Q: What surface of the target does the binder cover?

A: The target is a putative pterin-4-alpha-carbinolamine dehydratase from Planctomycetota, and the binder, a nanobody, covers a mostly helical patch of it. Glutamates, lysines and an arginine lie alongside a helix leucine and a loop's valine and proline. All structures and binding effects discussed here are computed, not measured.

Q: Here is the target: MTTTAEQLTKKKCAPCEGGVPPLSSKEAQELASNVEGWAISADGKVIRREWTAKNFVAAMAFLNNVAELAEEEGHHPDLHLVGYRNLAIELTTHAIGGLSENDFILAAKINRVPVATKG

And here is the starting nanobody: EVQLVESGGGLVQPGGSLRLSCAASGFTLSSYGMSWVRQAPGKGLEWIGRIFKSGFIIYNPSLKSLVTISRDNSKNTLYLQMNSLRAEDTATYYCARGSDLEGGSGDIWGQGTTVTVSS

Here is the predicted structure of the unmutated complex.
């Protein structure tokens, strides 16, 4: 049984102590397969999704809504806005040096935030 | 101190409309993401929608055509307008402040207001 995006959006991020192992590659791949658009990095430690927003204002609005969710969860992504509208969001759990369920919880929630794209 | 109070529930005929209110005290409503959630008798929680601090609103796709969320910052009050009500919309309706996009783990909840749709 795999954890769906719907199930992930119903969870709240929990504090993650150092010394707890990261998700296994199999666990991370199963979660990623249920969270549209997010790719696992080559070293298995980060998930990333990219967007091309319609314009700078749309990109900033999206990132501000993502920031609101991140603050509520107490789990903060790396946010990238380059070339005025090219977005990337990266998630990892620094305390354990890899991926935790929190990364996928927030990724699933970010996926529910619409962004105006160029098309 | 920090409190949410829903009102406006009651008995309504099928096809009718109702506006629910959620009055906030002890905090500024527009400084937080806010959600409407409902629970039909014997069922789990069903997310209706969320308004972000910016005023941006997202809705449950299955309810999008039936509901409208709004916020009056001068009255520190959140609203849920419901139209074309059906018997299946019978539920206790809650507003929640918090981190769960779908409202299941919000940190402040109202007591709820009951809506009964019946001929």
């Amino acid at each position: 049984m795999t954890t769906t995006a719907e199930q992930l959006t119903k969870k709240k991020c929990a504090p993650c102590e150092g010394g707890v192992p990261p998700l296994s590659s199999k666990e991370a791949q199963e979660l990623a397969s249920n969270v549209e658009g997010w790719a696992i990095s080559a070293d298995g430690k980060v998930i990333r999704r990219e967007w091309t927003a319609k314009n700078f204002v749309a990109a900033m609005a999206f990132l501000n809504n993502v920031a609101e969710l991140a603050e509520e969860e107490g789990h903060h992504p790396d946010l990238h806005l380059v070339g005025y509208r090219n977005l990337a969001i990266e998630l990892t759990t620094h305390a354990i040096g890899g991926l935790s369920e929190n990364d996928f919880i927030l990724a699933a929630k970010i996926n529910r935030v619409p962004v105006a794209t160029k098309g | 101190e920090v409190q949410l109070v829903e009102s406006g529930g009651g008995l309504v005929q099928p096809g009718g409309s109702l506006r629910l209110s959620c009055a906030a005290s002890g905090f500024t409503l527009s400084s937080y993401g806010m959600s409407w959630v409902r629970q039909a008798p014997g069922k789990g929680l069903e997310w209706i929608g969320r308004i972000f601090k910016s005023g941006f609103i997202i809705y449950n796709p299955s309810l999008k055509s039936l509901v409208t969320i709004s916020r009056d910052n001068s009255k520190n009050t959140l609203y849920l307008q419901m139209n074309s009500l059906r018997a299946e919309d019978t539920a206790t309706y809650y507003c929640a402040r918090g981190s769960d996009l779908e409202g299941g783990s919000g940190d402040i909840w109202g007591q709820g207001t009951t809506v009964t749709v019946s001929s």

Numbering sequentially along each chain, without an antibody scheme, how do they meet?

A: In the binder's CDR2 loop, Phe52 rests against target Asn65, Glu68, Leu69 and Val113, while Arg50 forms salt bridges with target Glu68 and Glu72. CDR1 adds a backbone hydrogen bond, and CDR3 reaches target Thr9, Lys10, Lys12, Lys109 and Arg112.

Q: That is our working design, then. How does a candidate with the binder edits Phe52Arg and Gly98Asn compare?

A: It is inferior by the score and is set aside. No reliable pose emerges, so its contacts are unknown. Arginine puts a charge where the ring met target Leu69 and Val113, and asparagine enlarges a CDR3 glycine that grazed target Glu72. Either could be responsible.

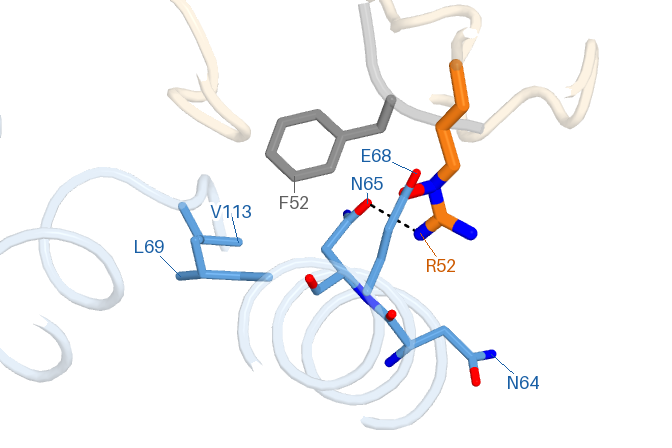
Phe52Arg near target Asn65, Glu68, Leu69 and Val113, with the old side chain gray, the new one orange and target residues blue. Throughout, dashed lines are the polar contacts of just the one model drawn; only those that persist from model to model count as bonds in the text.

Q: What about Ile57Thr, in CDR2?

A: It is predicted to be helpful and joins the working design. Neither isoleucine nor the smaller, polar threonine touches the target steadily. The backbone of binder Ser99 gains a hydrogen bond to target Glu72, so the effect may be indirect, but the contacts do not show how.

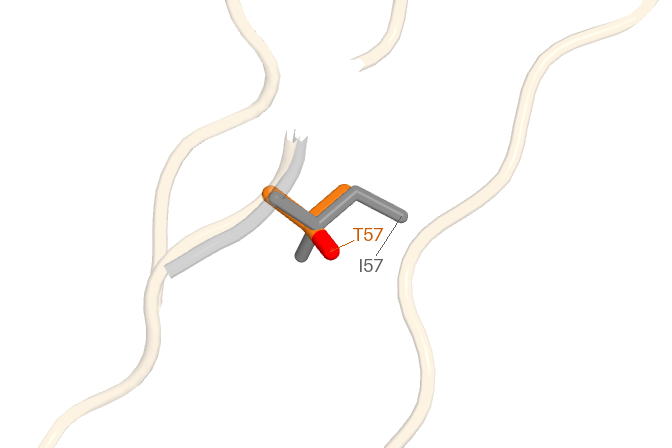
Ile57Thr, with no target residue close enough to draw.

Q: And Gly33Ala, Gly98Ala and Ser105Thr together?

A: The modelled interface deteriorates sharply, and the candidate cannot be placed with confidence. In the working design, the backbone of CDR1's Gly33 hydrogen-bonds to target Glu68 and Glu72, Gly98 brushes that same Glu72, and Ser105 in CDR3 lies against target Lys12. Each edit adds just a methyl group, so space or backbone freedom may be limited at one or more of these sites.

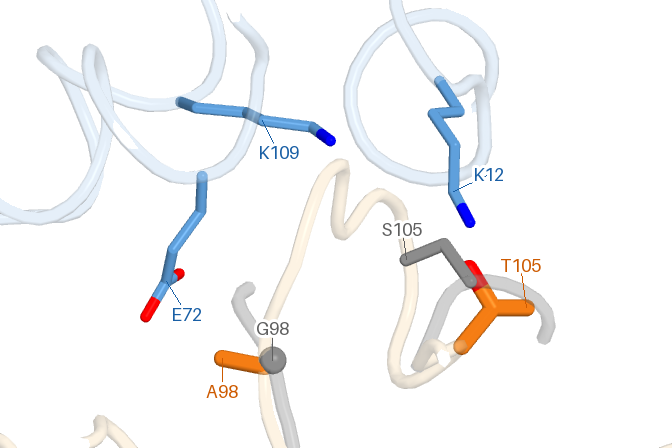
Ser105Thr and Gly98Ala laid onto the earlier design's pose, with target Lys12, Glu72 and Lys109.

Q: What does Lys53Leu do in CDR2?

A: It is predicted to be harmless but brings no gain, so lysine stays. Both residues lean on target Glu68 and hydrogen-bond to it through the backbone. The positive charge apparently adds little, even beside a glutamate.

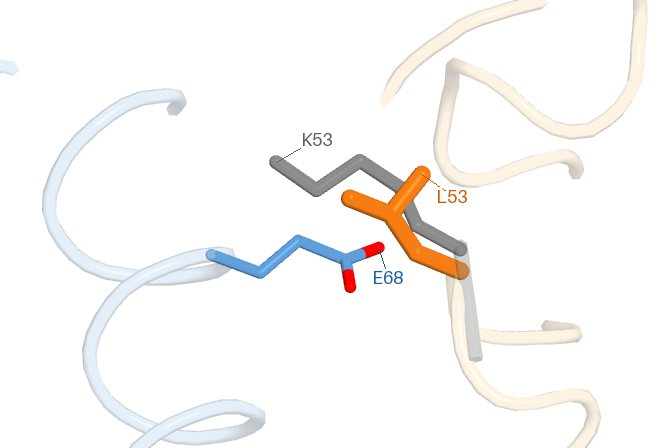
Lys53Leu beside target Glu68.

Q: How about Phe56Leu, Asp100Tyr and Leu101Gly?

A: The modelled interface improves greatly, and this becomes the working design. In CDR3, Asp100 had no stable partner, whereas Tyr100 settles against target Leu69 and Lys109. An aromatic ring plausibly suits both the leucine and the lysine's hydrocarbon stem. Binder position 101 gives up its own contact with that lysine and, as glycine, only skims target Thr9 and Lys10. In CDR2, Leu56 meets target Pro114 as phenylalanine did, and the binder's framework Trp47 now reaches target Arg112. No single edit can take the credit from this comparison.

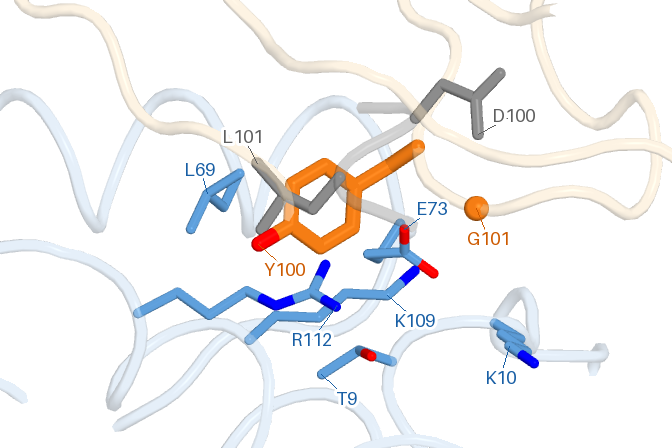
Asp100Tyr and Leu101Gly among target Thr9, Lys10, Leu69, Lys109 and Arg112.

Q: What happens with Arg50Ser and Tyr100Lys?

A: The pair is predicted to be very harmful, and yields no dependable pose. Serine cannot reproduce the arginine's salt bridges to target Glu68 and Glu72, while lysine replaces the ring with a positive charge near target Lys109. Both are plausible costs, though they cannot be separated here.

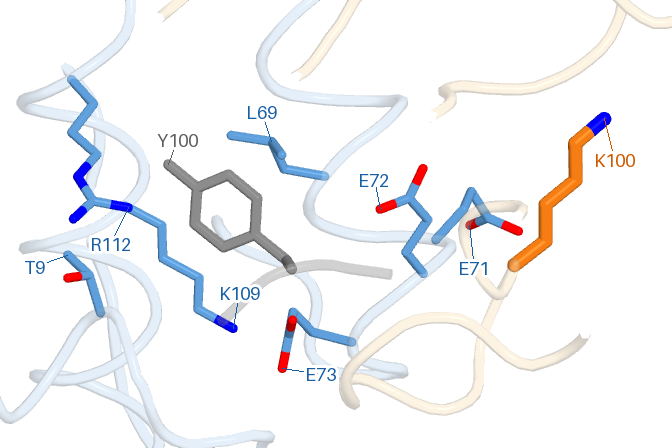
Tyr100Lys laid onto the earlier design's pose, near target Leu69, Glu72, Lys109 and Arg112.

Q: And Leu56Phe with Tyr100Asp, restoring two starting residues?

A: That candidate is far inferior by the score. Binder position 56 touches target Pro114 either way, but Asp100 loses the ring's contacts with target Leu69 and Lys109. This points to the ring as an important part of the earlier gain, although the edit at 56 may also matter. Keeping binder Gly101 is not enough.

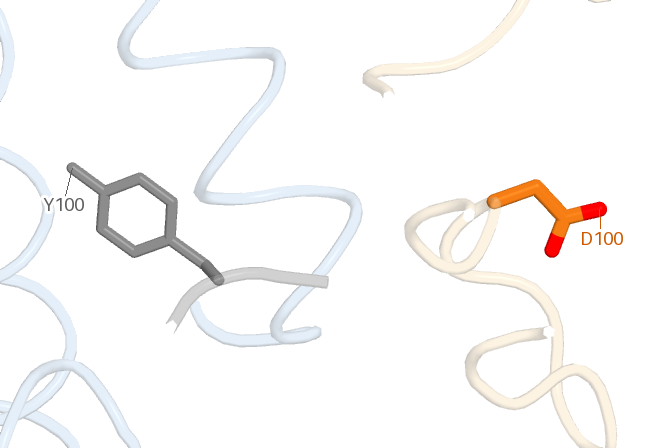
Tyr100Asp, with the old binder laid onto the new pose and no target residue near enough to draw.

Q: How do Gly33Leu, Lys53Arg and Ser54Asp fare?

A: Together they are predicted to be strongly harmful, and the binder's placement becomes uncertain. Before the edits, binder Gly33 and Lys53 make backbone hydrogen bonds to target Glu68, and Ser54 in CDR2 hydrogen-bonds to target Asn65. Leucine might crowd that close approach, or aspartate might repel the glutamate.

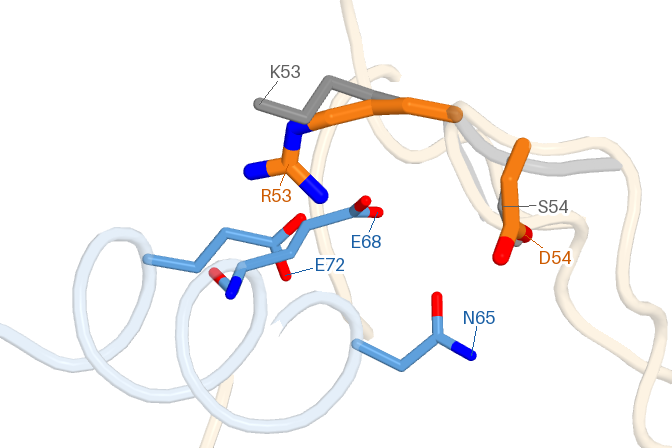
Lys53Arg and Ser54Asp laid onto the earlier design's pose, with target Asn65, Glu68 and Glu72.

Q: What of Glu102Asp, in CDR3?

A: The modelled interface deteriorates, so glutamate stays. Both acids lie against target Lys10, leaving the result unexplained by contacts. Aspartate keeps the charge but is one carbon shorter, so reach may matter.

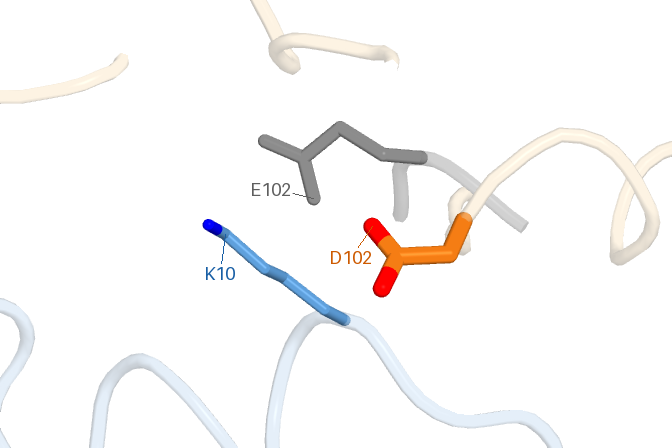
Glu102Asp beside target Lys10.

Q: And Phe52Tyr?

A: By the score it is far inferior. Phenylalanine sits among target Asn65, Glu68, Leu69 and Val113, while tyrosine gives no trustworthy pose. The only addition is a hydroxyl, which suggests that this site lacks either room or a hydrogen-bonding partner for it.

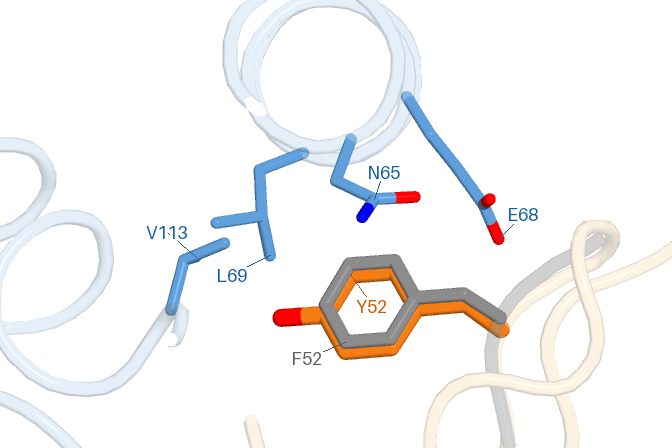
Phe52Tyr with target Asn65, Glu68, Leu69 and Val113.

Q: What comes of combining Phe52His, Ile58Tyr and Tyr100Ser?

A: The modelled interface deteriorates severely, with no clear pose from which to read contacts. Histidine brings polarity toward target Leu69 and Val113, tyrosine enlarges a CDR2 residue that rested on target Pro114, and serine removes the ring beside target Leu69 and Lys109. Disrupted nonpolar packing is a likely cause, but each edit's share is unknown.

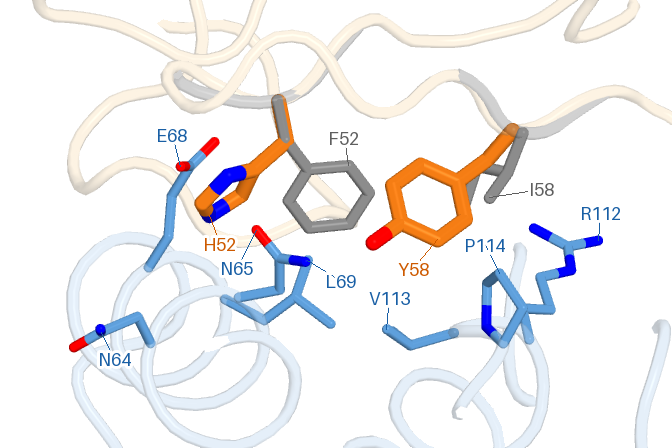
Ile58Tyr and Phe52His laid onto the earlier design's pose, near target Asn65, Leu69, Arg112, Val113 and Pro114.

Q: How about Gly98Phe and Gly101Phe?

A: They are predicted to be very harmful as a pair. Binder Gly98 only brushes target Glu72, and Gly101 does the same to target Thr9 and Lys10; with two rings there, no reliable placement emerges. Light contact need not mean spare room, and one or both glycines may let CDR3 adopt its shape.

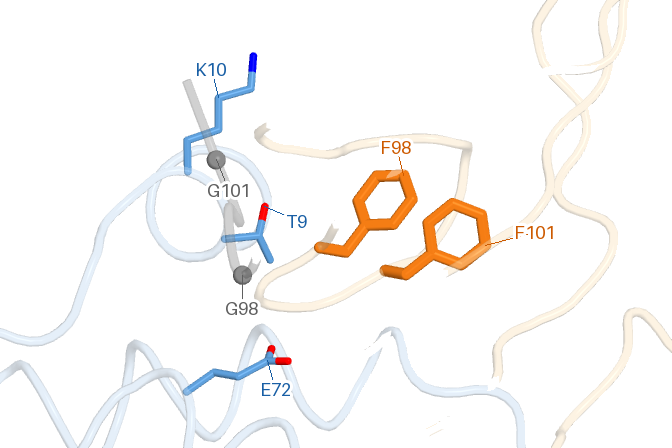
Gly98Phe and Gly101Phe with target Thr9, Lys10 and Glu72.

Q: What does Phe52Met do?

A: It is inferior by the score, so phenylalanine remains. Methionine still meets target Asn65, Glu68 and Leu69 but misses Val113, which binder Ile58 now touches. A flexible nonpolar chain seems to fill this site less well than the flat ring.

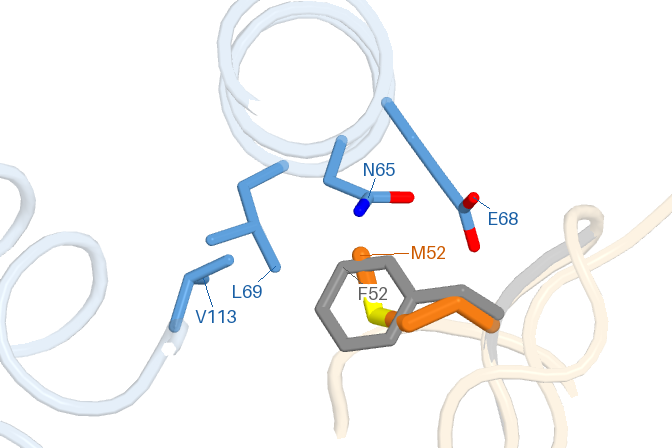
Phe52Met with target Asn65, Glu68, Leu69 and Val113.

Q: And Ser99Gly with Tyr100Phe, in CDR3?

A: The modelled interface improves, and both edits enter the working design. Binder Ser99 has no steady contact by this stage, whereas the Gly99 backbone hydrogen-bonds to target Glu72. Phe100 keeps target Leu69 and Lys109 and adds Arg112, which also gains a salt bridge from binder Glu102. A more flexible backbone, a ring without its hydroxyl, or both may let the loop sit more snugly.

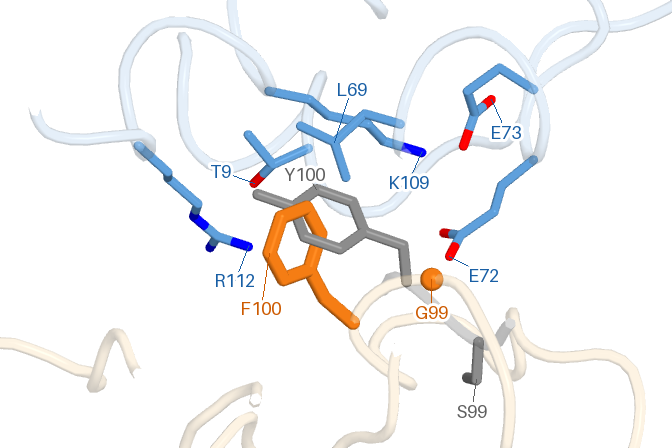
Tyr100Phe and Ser99Gly near target Leu69, Glu72, Lys109 and Arg112.

Q: How does Phe52Tyr fare in this working design?

A: Again it is predicted to be very harmful. This time there is a pose, in which tyrosine retains target Asn65, Glu68 and Leu69 but loses Val113. Target Arg112 also loses its packing with binder Trp47 and Ile58 and its salt bridge with binder Glu102. The hydroxyl may shift the binder enough to disturb contacts elsewhere.

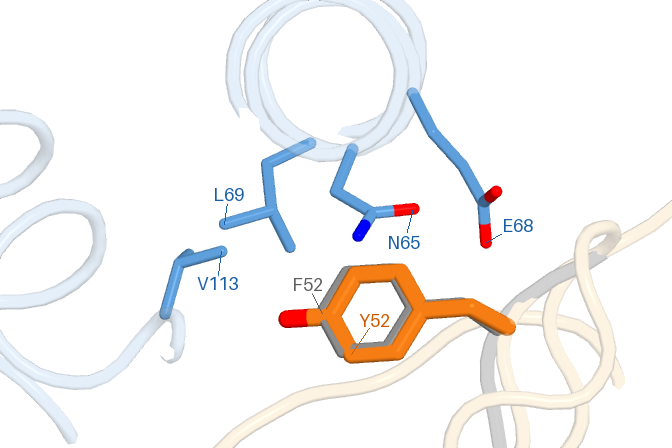
Phe52Tyr among target Asn65, Glu68, Leu69 and Val113.

Q: What about Glu102Trp?

A: The candidate is far inferior by the score. Tryptophan still touches target Lys10 but cannot form the salt bridge to target Arg112. Binder Phe52 also loses target Val113, binder Ile58 loses target Arg112, and binder Gly99 loses its hydrogen bond to target Glu72. Lost charge and added bulk may both contribute.

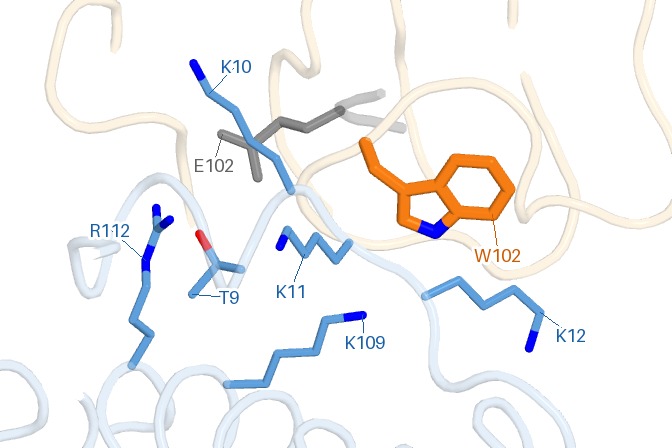
Glu102Trp near target Thr9, Lys10, Lys109 and Arg112.

Q: Which design is best overall?

A: The one carrying Phe56Leu, Ile57Thr, Ser99Gly, Asp100Phe and Leu101Gly relative to the start. It is far superior to the starting nanobody by the score, and its interface is predicted with confidence.

Its sequence is: EVQLVESGGGLVQPGGSLRLSCAASGFTLSSYGMSWVRQAPGKGLEWIGRIFKSGLTIYNPSLKSLVTISRDNSKNTLYLQMNSLRAEDTATYYCARGGFGEGGSGDIWGQGTTVTVSS

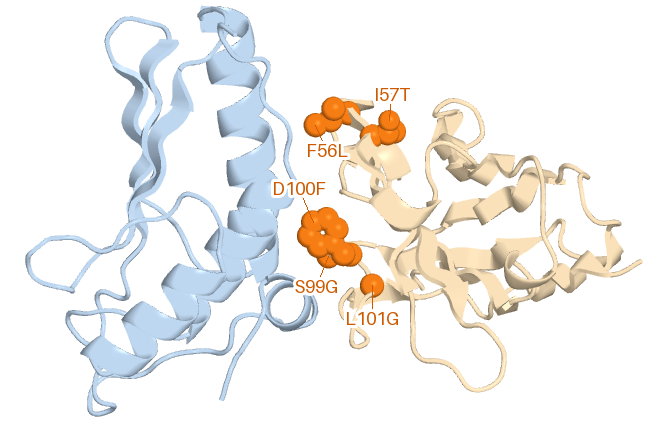
The whole final complex, with the target pale blue, the binder pale orange and side chains that differ from the start as orange spheres.

Q: So what does this target want from a binder?

A: The predictions favor two aromatic rings around target Leu69. Binder position 52, which also meets target Val113, does best with phenylalanine. Position 100, beside target Lys109, takes tyrosine or phenylalanine, with phenylalanine ahead when paired with Gly99. Nonpolar side chains at binder positions 56 and 58 cover target Pro114, and threonine is preferred to isoleucine at 57 despite making no steady contact.

Around that core, the favored design pairs binder Arg50 with target Glu68 and Glu72, binder Glu102 with target Arg112, and binder Ser54 with target Asn65. The binder's backbone at 33, 53 and 99 adds hydrogen bonds to those target glutamates, and 53 accepts leucine as readily as lysine.

The predictions argue against tyrosine or methionine at binder position 52, and aspartate or tryptophan at 102. On the weaker evidence of combined edits, they also disfavor removing the binder's Arg50, putting a small polar or charged residue at 100, or enlarging its glycines at 33, 98 and 101.